Tuning a minibinder against a DUF3293 protein

The starting design is a 63-residue minibinder that lays a strand between two helices against its target, a DUF3293 domain-containing protein from Photobacterium aquae. No binding was measured here: every structure and every outcome is computed.

Target sequence: MFKITQHPVYPCFAILTAFNPRSTVISNKENRLRHSQLTKELRRSGFSFESVVTCSPDGRWAEQGVMVAMDKSEACRVAARWEQNAIYWVENGELFLVPVLLAGFEQQSLGDWRGFLYT

Starting binder sequence: MSKKLLQKLLKKFKKEIKKAKKKGVFSFSSSDDDDDPKYVFYFDIKGFEKALEEIEKKEKKKK

Folding the sequences together gives this model.
């Protein structure tokens, strides 16, 4: 279990995925390979991360990803390399949707990050 | 994109999360080689993107 306490998580983290580049559904085999490559790159670069899944509330689709302690700008650069339209960013307990390849969209607050956590 | 429209979509999305938590429904099939995820989040970026596209189409047609 990643340490979740009343003390803020070390101060910021991103939620990234390599699944379904540009929000185009690809095969599960290709998605798993992309995820494996992403985690290898993160380990090579010395980043700490935890395994996560992001899913639709109706359960119609889900993506493997990582919760990673890195700067927001670095997370966006990683996401762009993996052709992702946006990332999730958490700062001081507040969750943001941050556009990467998605045009005409400004960063938006989604509220308390714990409100999106499946328990 | 209009800030008000985005907030409406977010409000709708949060209602769907409450529904999902009440039902307790979650299903994900990943590779057999992966460990169980430490966290699961209710994020639906694809639905969000689709909703944004539909709104932009409507705005262009009205103009």
């Amino acid at each position: 279990m990643f340490k979740i306490t009343q003390h803020p998580v070390y101060p910021c983290f991103a939620i990234l995925t390599a699944f379904n580049p540009r929000s185009t559904v690809i095969s599960n085999k290709e998605n798993r390979l992309r995820h494996s490559q992403l985690t290898k790159e993160l380990r090579r670069s010395g980043f700490s991360f935890e395994s996560v899944v992001t899913c639709s509330p109706d359960g119609r689709w889900a993506e493997q990803g990582v919760m990673v302690a890195m700067d927001k700008s670095e997370a966006c650069r990683v996401a762009a390399r993996w052709e992702q339209n946006a990332i999730y960013w958490v700062e001081n307990g507040e969750l943001f949707l941050v556009p990467v390849l998605l045009a005409g969209f400004e960063q938006q607050s989604l509220g308390d990050w714990r409100g999106f956590l499946y328990t | 994109m209009s800030k008000k429209l985005l907030q409406k979509l977010l409000k709708k999305f949060k209602k769907e999360i409450k529904k999902a938590k009440k039902k307790g429904v979650f299903s994900f099939s990943s590779s057999d080689d992966d460990d169980d995820p430490k966290y699961v989040f209710y994020f639906d970026i694809k639905g969000f993107e689709k909703a944004l596209e539909e709104i932009e189409k409507k705005e262009k047609k009205k103009k």

The binder's strand, Tyr39 to Tyr42, forms backbone hydrogen bonds with target Val53 and Cys55 on one side and Phe116 and Tyr118 on the other. Its first helix rests on target Pro57, Leu110 and Phe116, and its second reaches Leu97 and Phe105. Each step mutates the binder and is compared with the working design, the best so far. The residues a binder position touches are always the target's.

What do L10N, E16L, K38N and F41M do together? In the first helix, Leu10 touches target Leu110 and Glu16 touches Pro57. Lys38 pairs with the Ser51 backbone, while Phe41 sits among Ile15, Val52, Met67, Trp113 and Leu117. Predicted affinity falls, and no reliable pose emerges. Losing leucine and phenylalanine from greasy sites is a plausible cause.

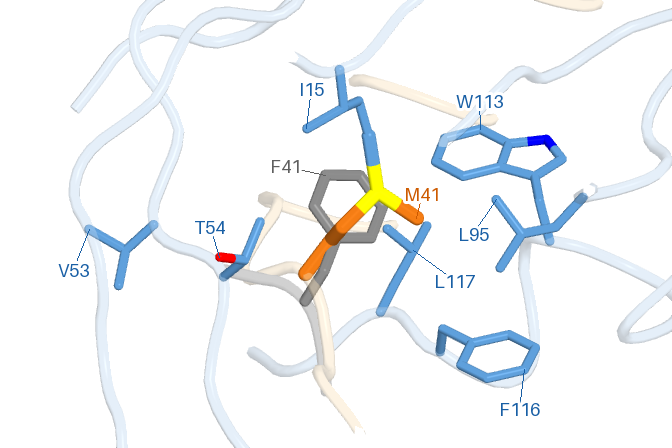
F41M near target Ile15, Trp113 and Leu117, with the old side chain gray, the new one orange and target residues blue. These views use one predicted model apiece and draw its polar contacts as dashes; only those that persist from model to model count as bonds in the text.

How about M1S, Y39L and F48Y? Met1 grazes target Gly104, Tyr39 lies on Val52, Met67 and Leu117, and Phe48 in the second helix meets Leu97. The modelled interaction gets weaker, and the binder's placement becomes uncertain. Leucine may cover less of that patch than tyrosine does.

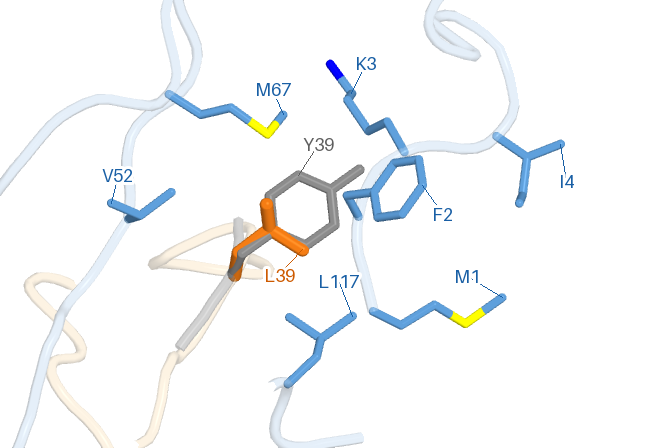
Y39L beside target Val52, Met67 and Leu117.

What if F48Y comes with K14E and P37Y instead? Lys14 hydrogen-bonds to the target's Leu110 backbone, and Pro37, just before the strand, rests on Val52 and Val53. This comes out behind in the prediction, again without a trustworthy pose. Glutamate cannot donate lysine's hydrogen bond, though the added hydroxyl at 48 is also a suspect.

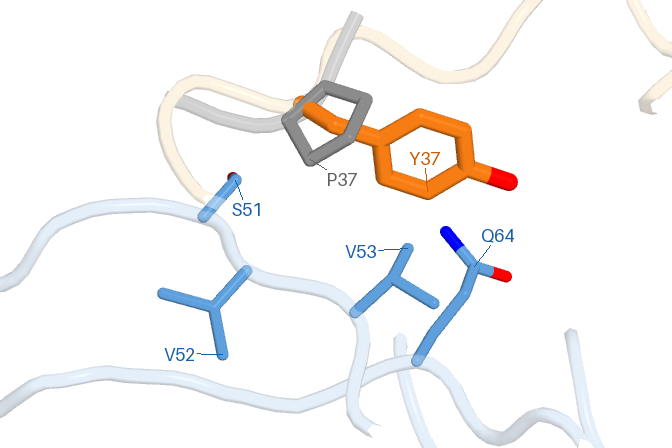
P37Y beside target Ser51, Val52, Val53 and Gln64.

Where do F26K, D32V and F43L lead? These are all loop positions: Phe26 touches target Val53, Cys55 and Tyr118, Asp32 has no lasting partner, and Phe43 sits among Ile15, Thr54, Tyr88, Leu95 and Phe116. Predicted affinity rises, and this becomes the working design. Val32 now nestles against Val53, Ala62, Glu63 and Gln64, while Lys26 keeps Tyr118 and Leu43 keeps Thr54, Tyr88 and Phe116. Giving an idle loop position a nonpolar foothold probably helps, although the three mutations are not tested separately.

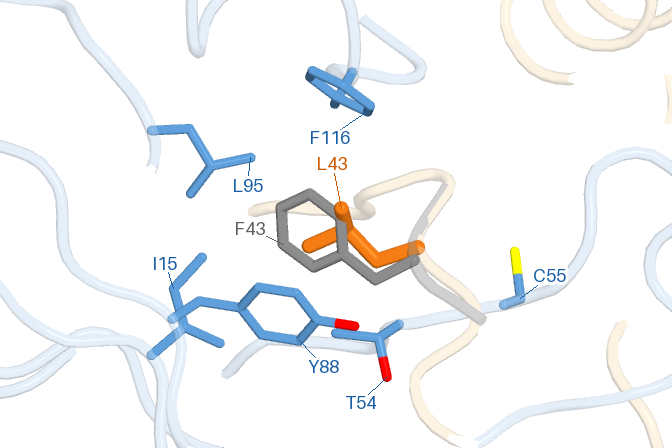
F43L among target Thr54, Tyr88, Leu95 and Phe116.

Do S29D, V40I and K46Q make a difference? Ser29 bonds to the target's Gly59 backbone, Val40 pairs with Tyr118, and Lys46 touches Trp61 and bonds to the Ser23 backbone. Predicted affinity holds about level, so the working design stays. Ile40 and Gln46 preserve the hydrogen bonds, which may explain the tolerance, while Asp29 only brushes the target.

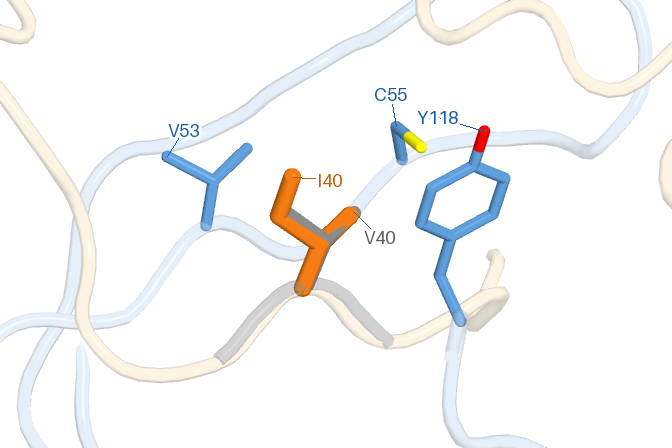
V40I beside target Val53, Cys55 and Tyr118.

What comes of L10F, F13M, D33P and Y42Q? Leu10 touches target Leu110, Phe13 meets Pro57 and Phe116, Asp33 lies against Arg32, and Tyr42 covers Cys55, Pro57 and Tyr118. The set is computed to be strongly unfavorable and yields no dependable pose. Removing two aromatic rings from around Pro57 may be costly, since proline stacks well against them.

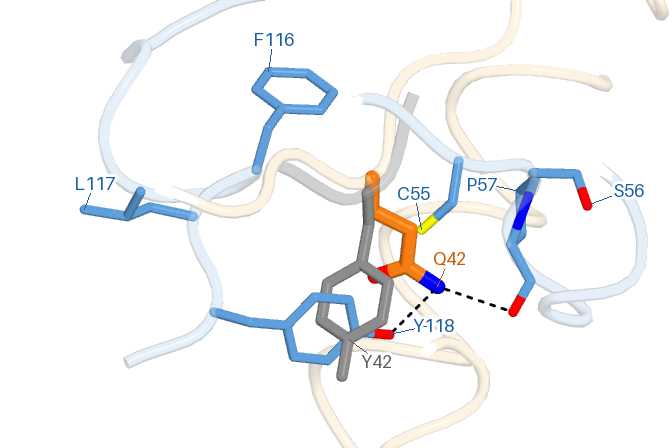
Y42Q near target Cys55, Pro57 and Tyr118.

How do K26M, K38P and F48L fare? Lys26 leans on target Tyr118, Lys38 touches Glu50 and pairs with Ser51, and Phe48 now rests on Tyr88 and Leu110. The modelled interaction weakens. Met26 finds no regular partner, Leu48 touches Leu97 instead, and Pro38 lies on Ser51 through Val53 without the backbone bond. Proline has no amide hydrogen to donate, which likely contributes.

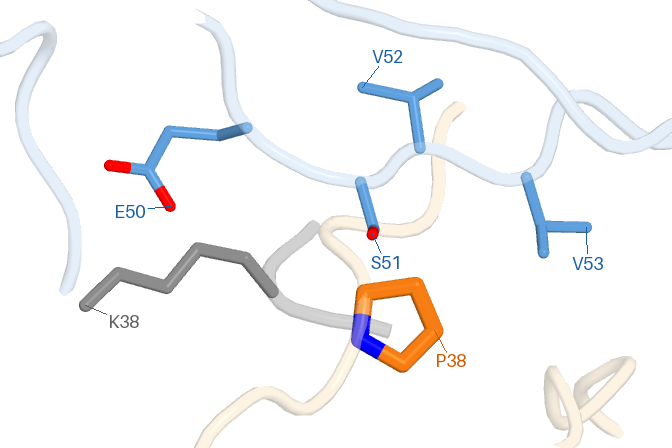
K38P alongside target Glu50, Ser51, Val52 and Val53.

What happens with K21R, F28T, P37S and E49I? Lys21 in the first helix bonds to the target's Leu117 backbone, Phe28 covers Val53, Cys55 and Ala62, Pro37 touches Val52 and Val53, and Glu49 bonds to Ser23 and Asn85. The variant comes out ahead in the prediction and is carried forward. Arg21 reaches the backbone of both Gly115 and Leu117, Ser37 bonds to Ser51 and Gln64, and Ile49 touches Asn85 and Leu102. Those new hydrogen bonds may outweigh the packing surrendered by Thr28, which merely skims Gly59.

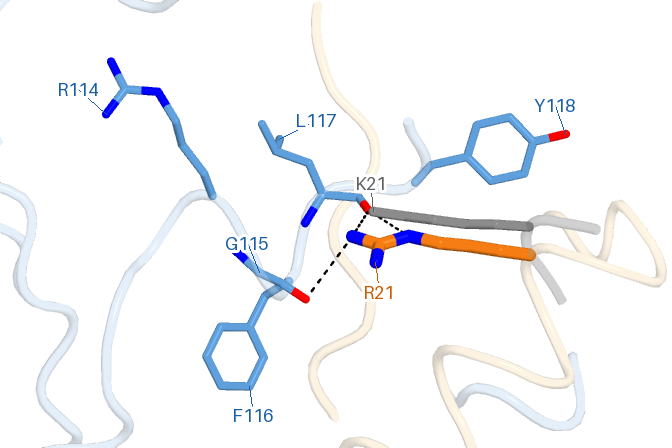
K21R beside target Gly115, Phe116 and Leu117.

And S29D, I45K and E53K? Ser29 now hardly reaches target Ala62. In the second helix, Ile45 touches Tyr88 and Leu97, and Glu53 touches Phe105. The combination is computed to be favorable, so all three join the working design. Lys45 still lies along Tyr88 and adds hydrogen bonds to Gln84 and the Ala86 backbone, while Asp29 and Lys53 change little. Lysine seems suited to position 45, offering a greasy stem and a polar tip.

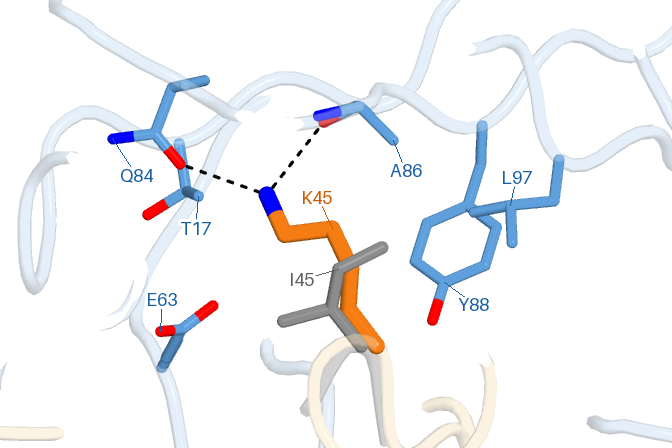
I45K among target Gln84, Ala86, Tyr88 and Leu97.

What follows from S2L, V25I and F48M? Ser2 makes no lasting contact, Val25 touches target Asp58, and Phe48 spans Tyr88 and Leu110. Predicted affinity falls sharply. Leu2 remains unengaged, Ile25 only grazes its neighbors, and Met48 keeps Leu110 but loses Tyr88. Leucine at 48 also lost Tyr88, suggesting that phenylalanine fits best, though these modest shifts hardly explain so large a drop.

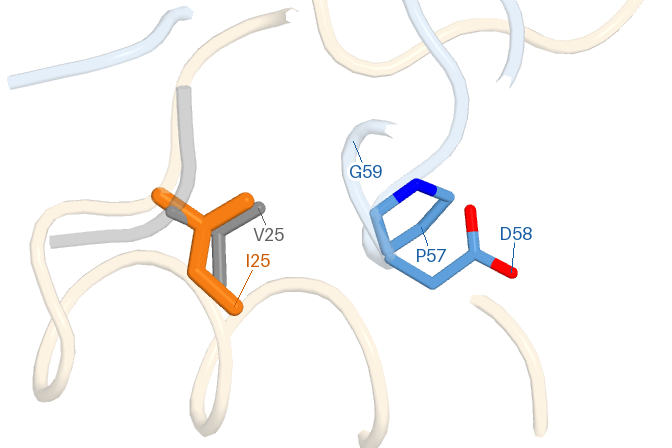
V25I near target Pro57, Asp58 and Gly59.

What is the effect of F13I, I17L, F41P and K53R? Phe13 and Ile17 both touch target Phe116, and Lys53 touches Phe105. Phe41 fills its hydrophobic pocket while pairing with the Val53 and Cys55 backbone. The modelled interaction gets much weaker, with no credible pose. Proline at 41 would remove both the ring and a backbone donor, making it the leading suspect.

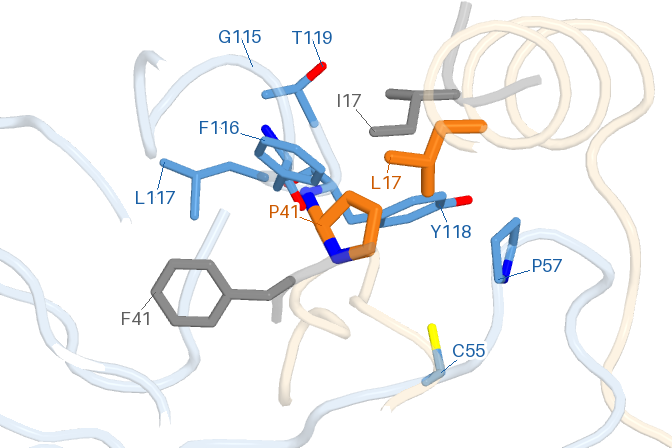
F41P and I17L near target Cys55, Pro57, Phe116 and Leu117.

How does the binder take Y42P, K53E and E56D? Tyr42 touches target Pro57 and Tyr118 and pairs with the Phe116 backbone, while Lys53 and Glu56 flank Phe105. It comes out far behind in the prediction. Glu53 and Asp56 keep their partner, but Pro42, now against Phe116 through Tyr118, loses both Pro57 and the backbone bond. Binder Phe13 also slips off its partners, so the damage may spread from strand to helix.

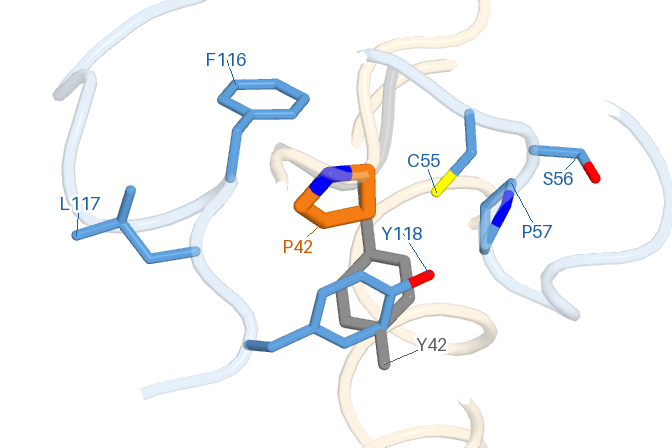
Y42P beside target Pro57, Phe116, Leu117 and Tyr118.

What about S31Q, F41W and E56L? Ser31 touches target Phe19 and Asn28, Phe41 occupies the pocket around Ile15 and Trp113, and Glu56 touches Phe105. Predicted affinity falls. Gln31 adds hydrogen bonds to Asn28 and Asn31, and Leu56 stays on Phe105. Trp41 keeps the strand pairing and reaches target Phe13 and Thr54, but leaves Phe116. The pocket may be sized for phenylalanine, though the contacts give no clear explanation.

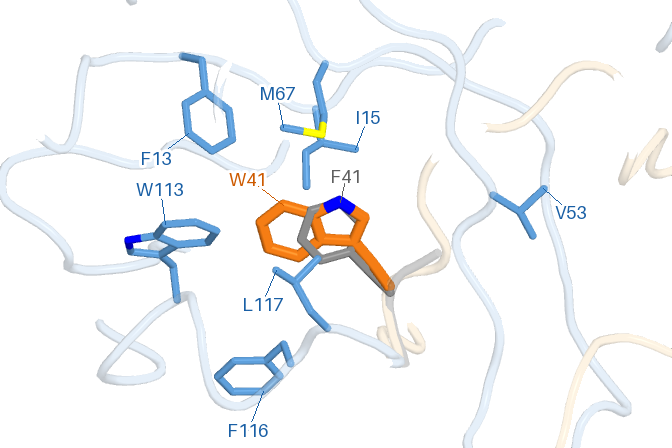
F41W among target Phe13, Ile15, Met67 and Trp113.

Where do K26F, S37F and L43F take the design? Lys26 touches target Tyr118, Ser37 bonds to Ser51 and Gln64, and Leu43 sits among Thr54, Tyr88, Leu95 and Phe116. The trio is computed to be highly unfavorable, even though two of its mutations restore starting residues. Phe26 scarcely meets Val53, Phe37 packs without serine's hydrogen bonds, and Phe43 exchanges Thr54 and Leu95 for Leu110. Bulk seems a poor substitute for the earlier fit.

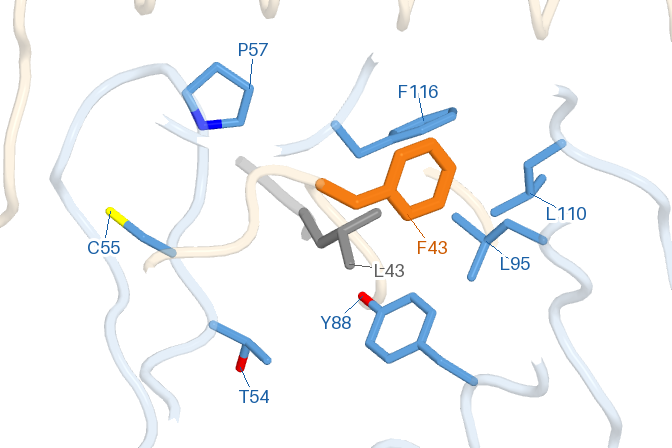
L43F among target Thr54, Tyr88, Leu95 and Phe116.

What do D33S, K38R and K53Y bring? The Asp33 backbone bonds to target Gln64, Lys38 touches Glu50 and pairs with Ser51, and Lys53 lies on Phe105. Predicted affinity falls steeply, and the pose is unresolved. The old contacts do not explain why.

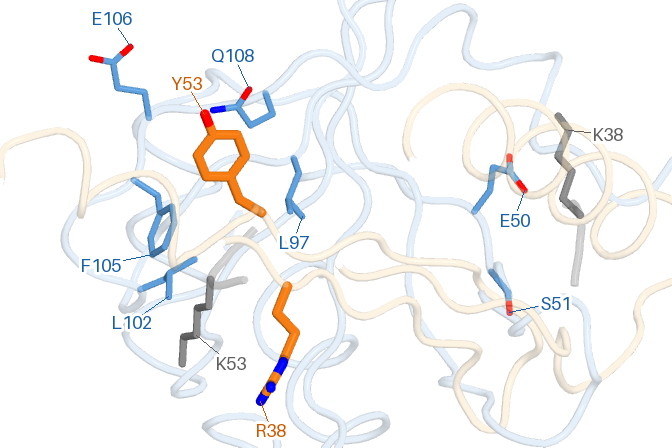
K38R and K53Y, overlaid on the working design's pose, near target Glu50, Ser51 and Phe105.

How do S37L, F41K and Y42R play out? Ser37 bonds to target Ser51 and Gln64, Phe41 holds the hydrophobic pocket, and Tyr42 covers Pro57 and Tyr118. The modelled interaction gets far weaker, leaving no convincing placement. Lysine at 41 would bury a charge among nonpolar residues, probably compounding the loss of both rings.

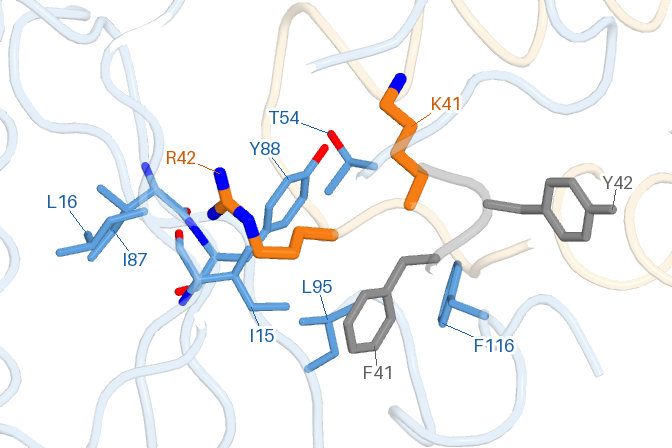
F41K and Y42R, overlaid on the working design's pose, near target Ile15, Thr54 and Phe116.

What results from R21Y, K26G, D34S and V40I? Arg21 bonds to the target backbone at Gly115, Leu117 and Tyr118, Lys26 touches Tyr118, Asp34 grazes Val53, and Val40 touches Val53 and Tyr118. The variant comes out behind in the prediction. Tyr21 rests on Tyr118 and Thr119 without those hydrogen bonds, Gly26 loses contact, Ser34 changes little, and Ile40 keeps only Tyr118. V40I was tolerated earlier, so losing the arginine seems a likelier cause.

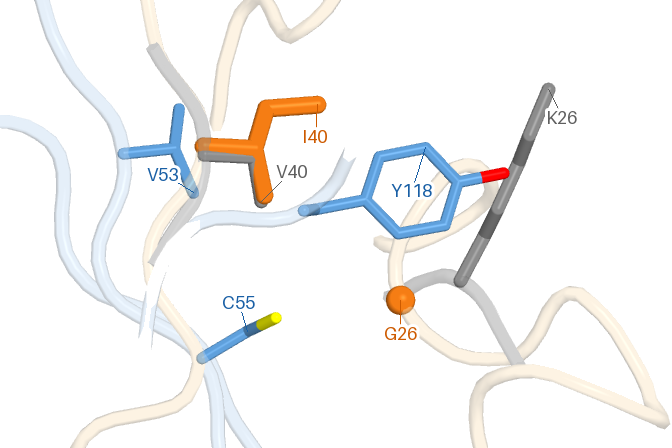
V40I and K26G near target Val53, Cys55 and Tyr118.

The best design overall carries F26K, D32V, F43L, K21R, F28T, P37S, E49I, S29D, I45K and E53K. It comes out far ahead of the start in the prediction, with a confidently modelled interface.

Final binder sequence: MSKKLLQKLLKKFKKEIKKARKKGVKSTDSSVDDDDSKYVFYLDKKGFIKALKEIEKKEKKKK

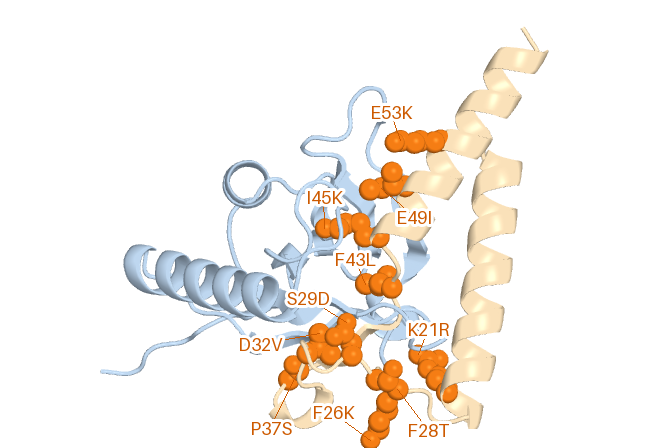
The final complex, with the target pale blue, the binder pale orange and side chains that differ from the start as orange spheres.

The predictions favor a binder whose strand pairs with the target backbone on both sides. Binder Tyr39, Phe41 and Tyr42 supply its aromatic core, with Phe41 in the pocket around target Ile15, Met67 and Trp113, and Leu43 just beyond. The helices add hydrophobic support through Phe13 on target Pro57 and Phe116, and Phe48 on Tyr88 and Leu110.

Around that core, the predictions favor a small nonpolar residue at binder position 32 and hydrogen-bond donors: arginine at 21, serine at 37 and lysine at 45. Because the mutations came in groups, each preference is an inference. The modelled results argue against proline at 38, 41 or 42, a charge in the Phe41 pocket, bulky residues at 37, and replacing the rings at 13, 39, 41, 42 or 48.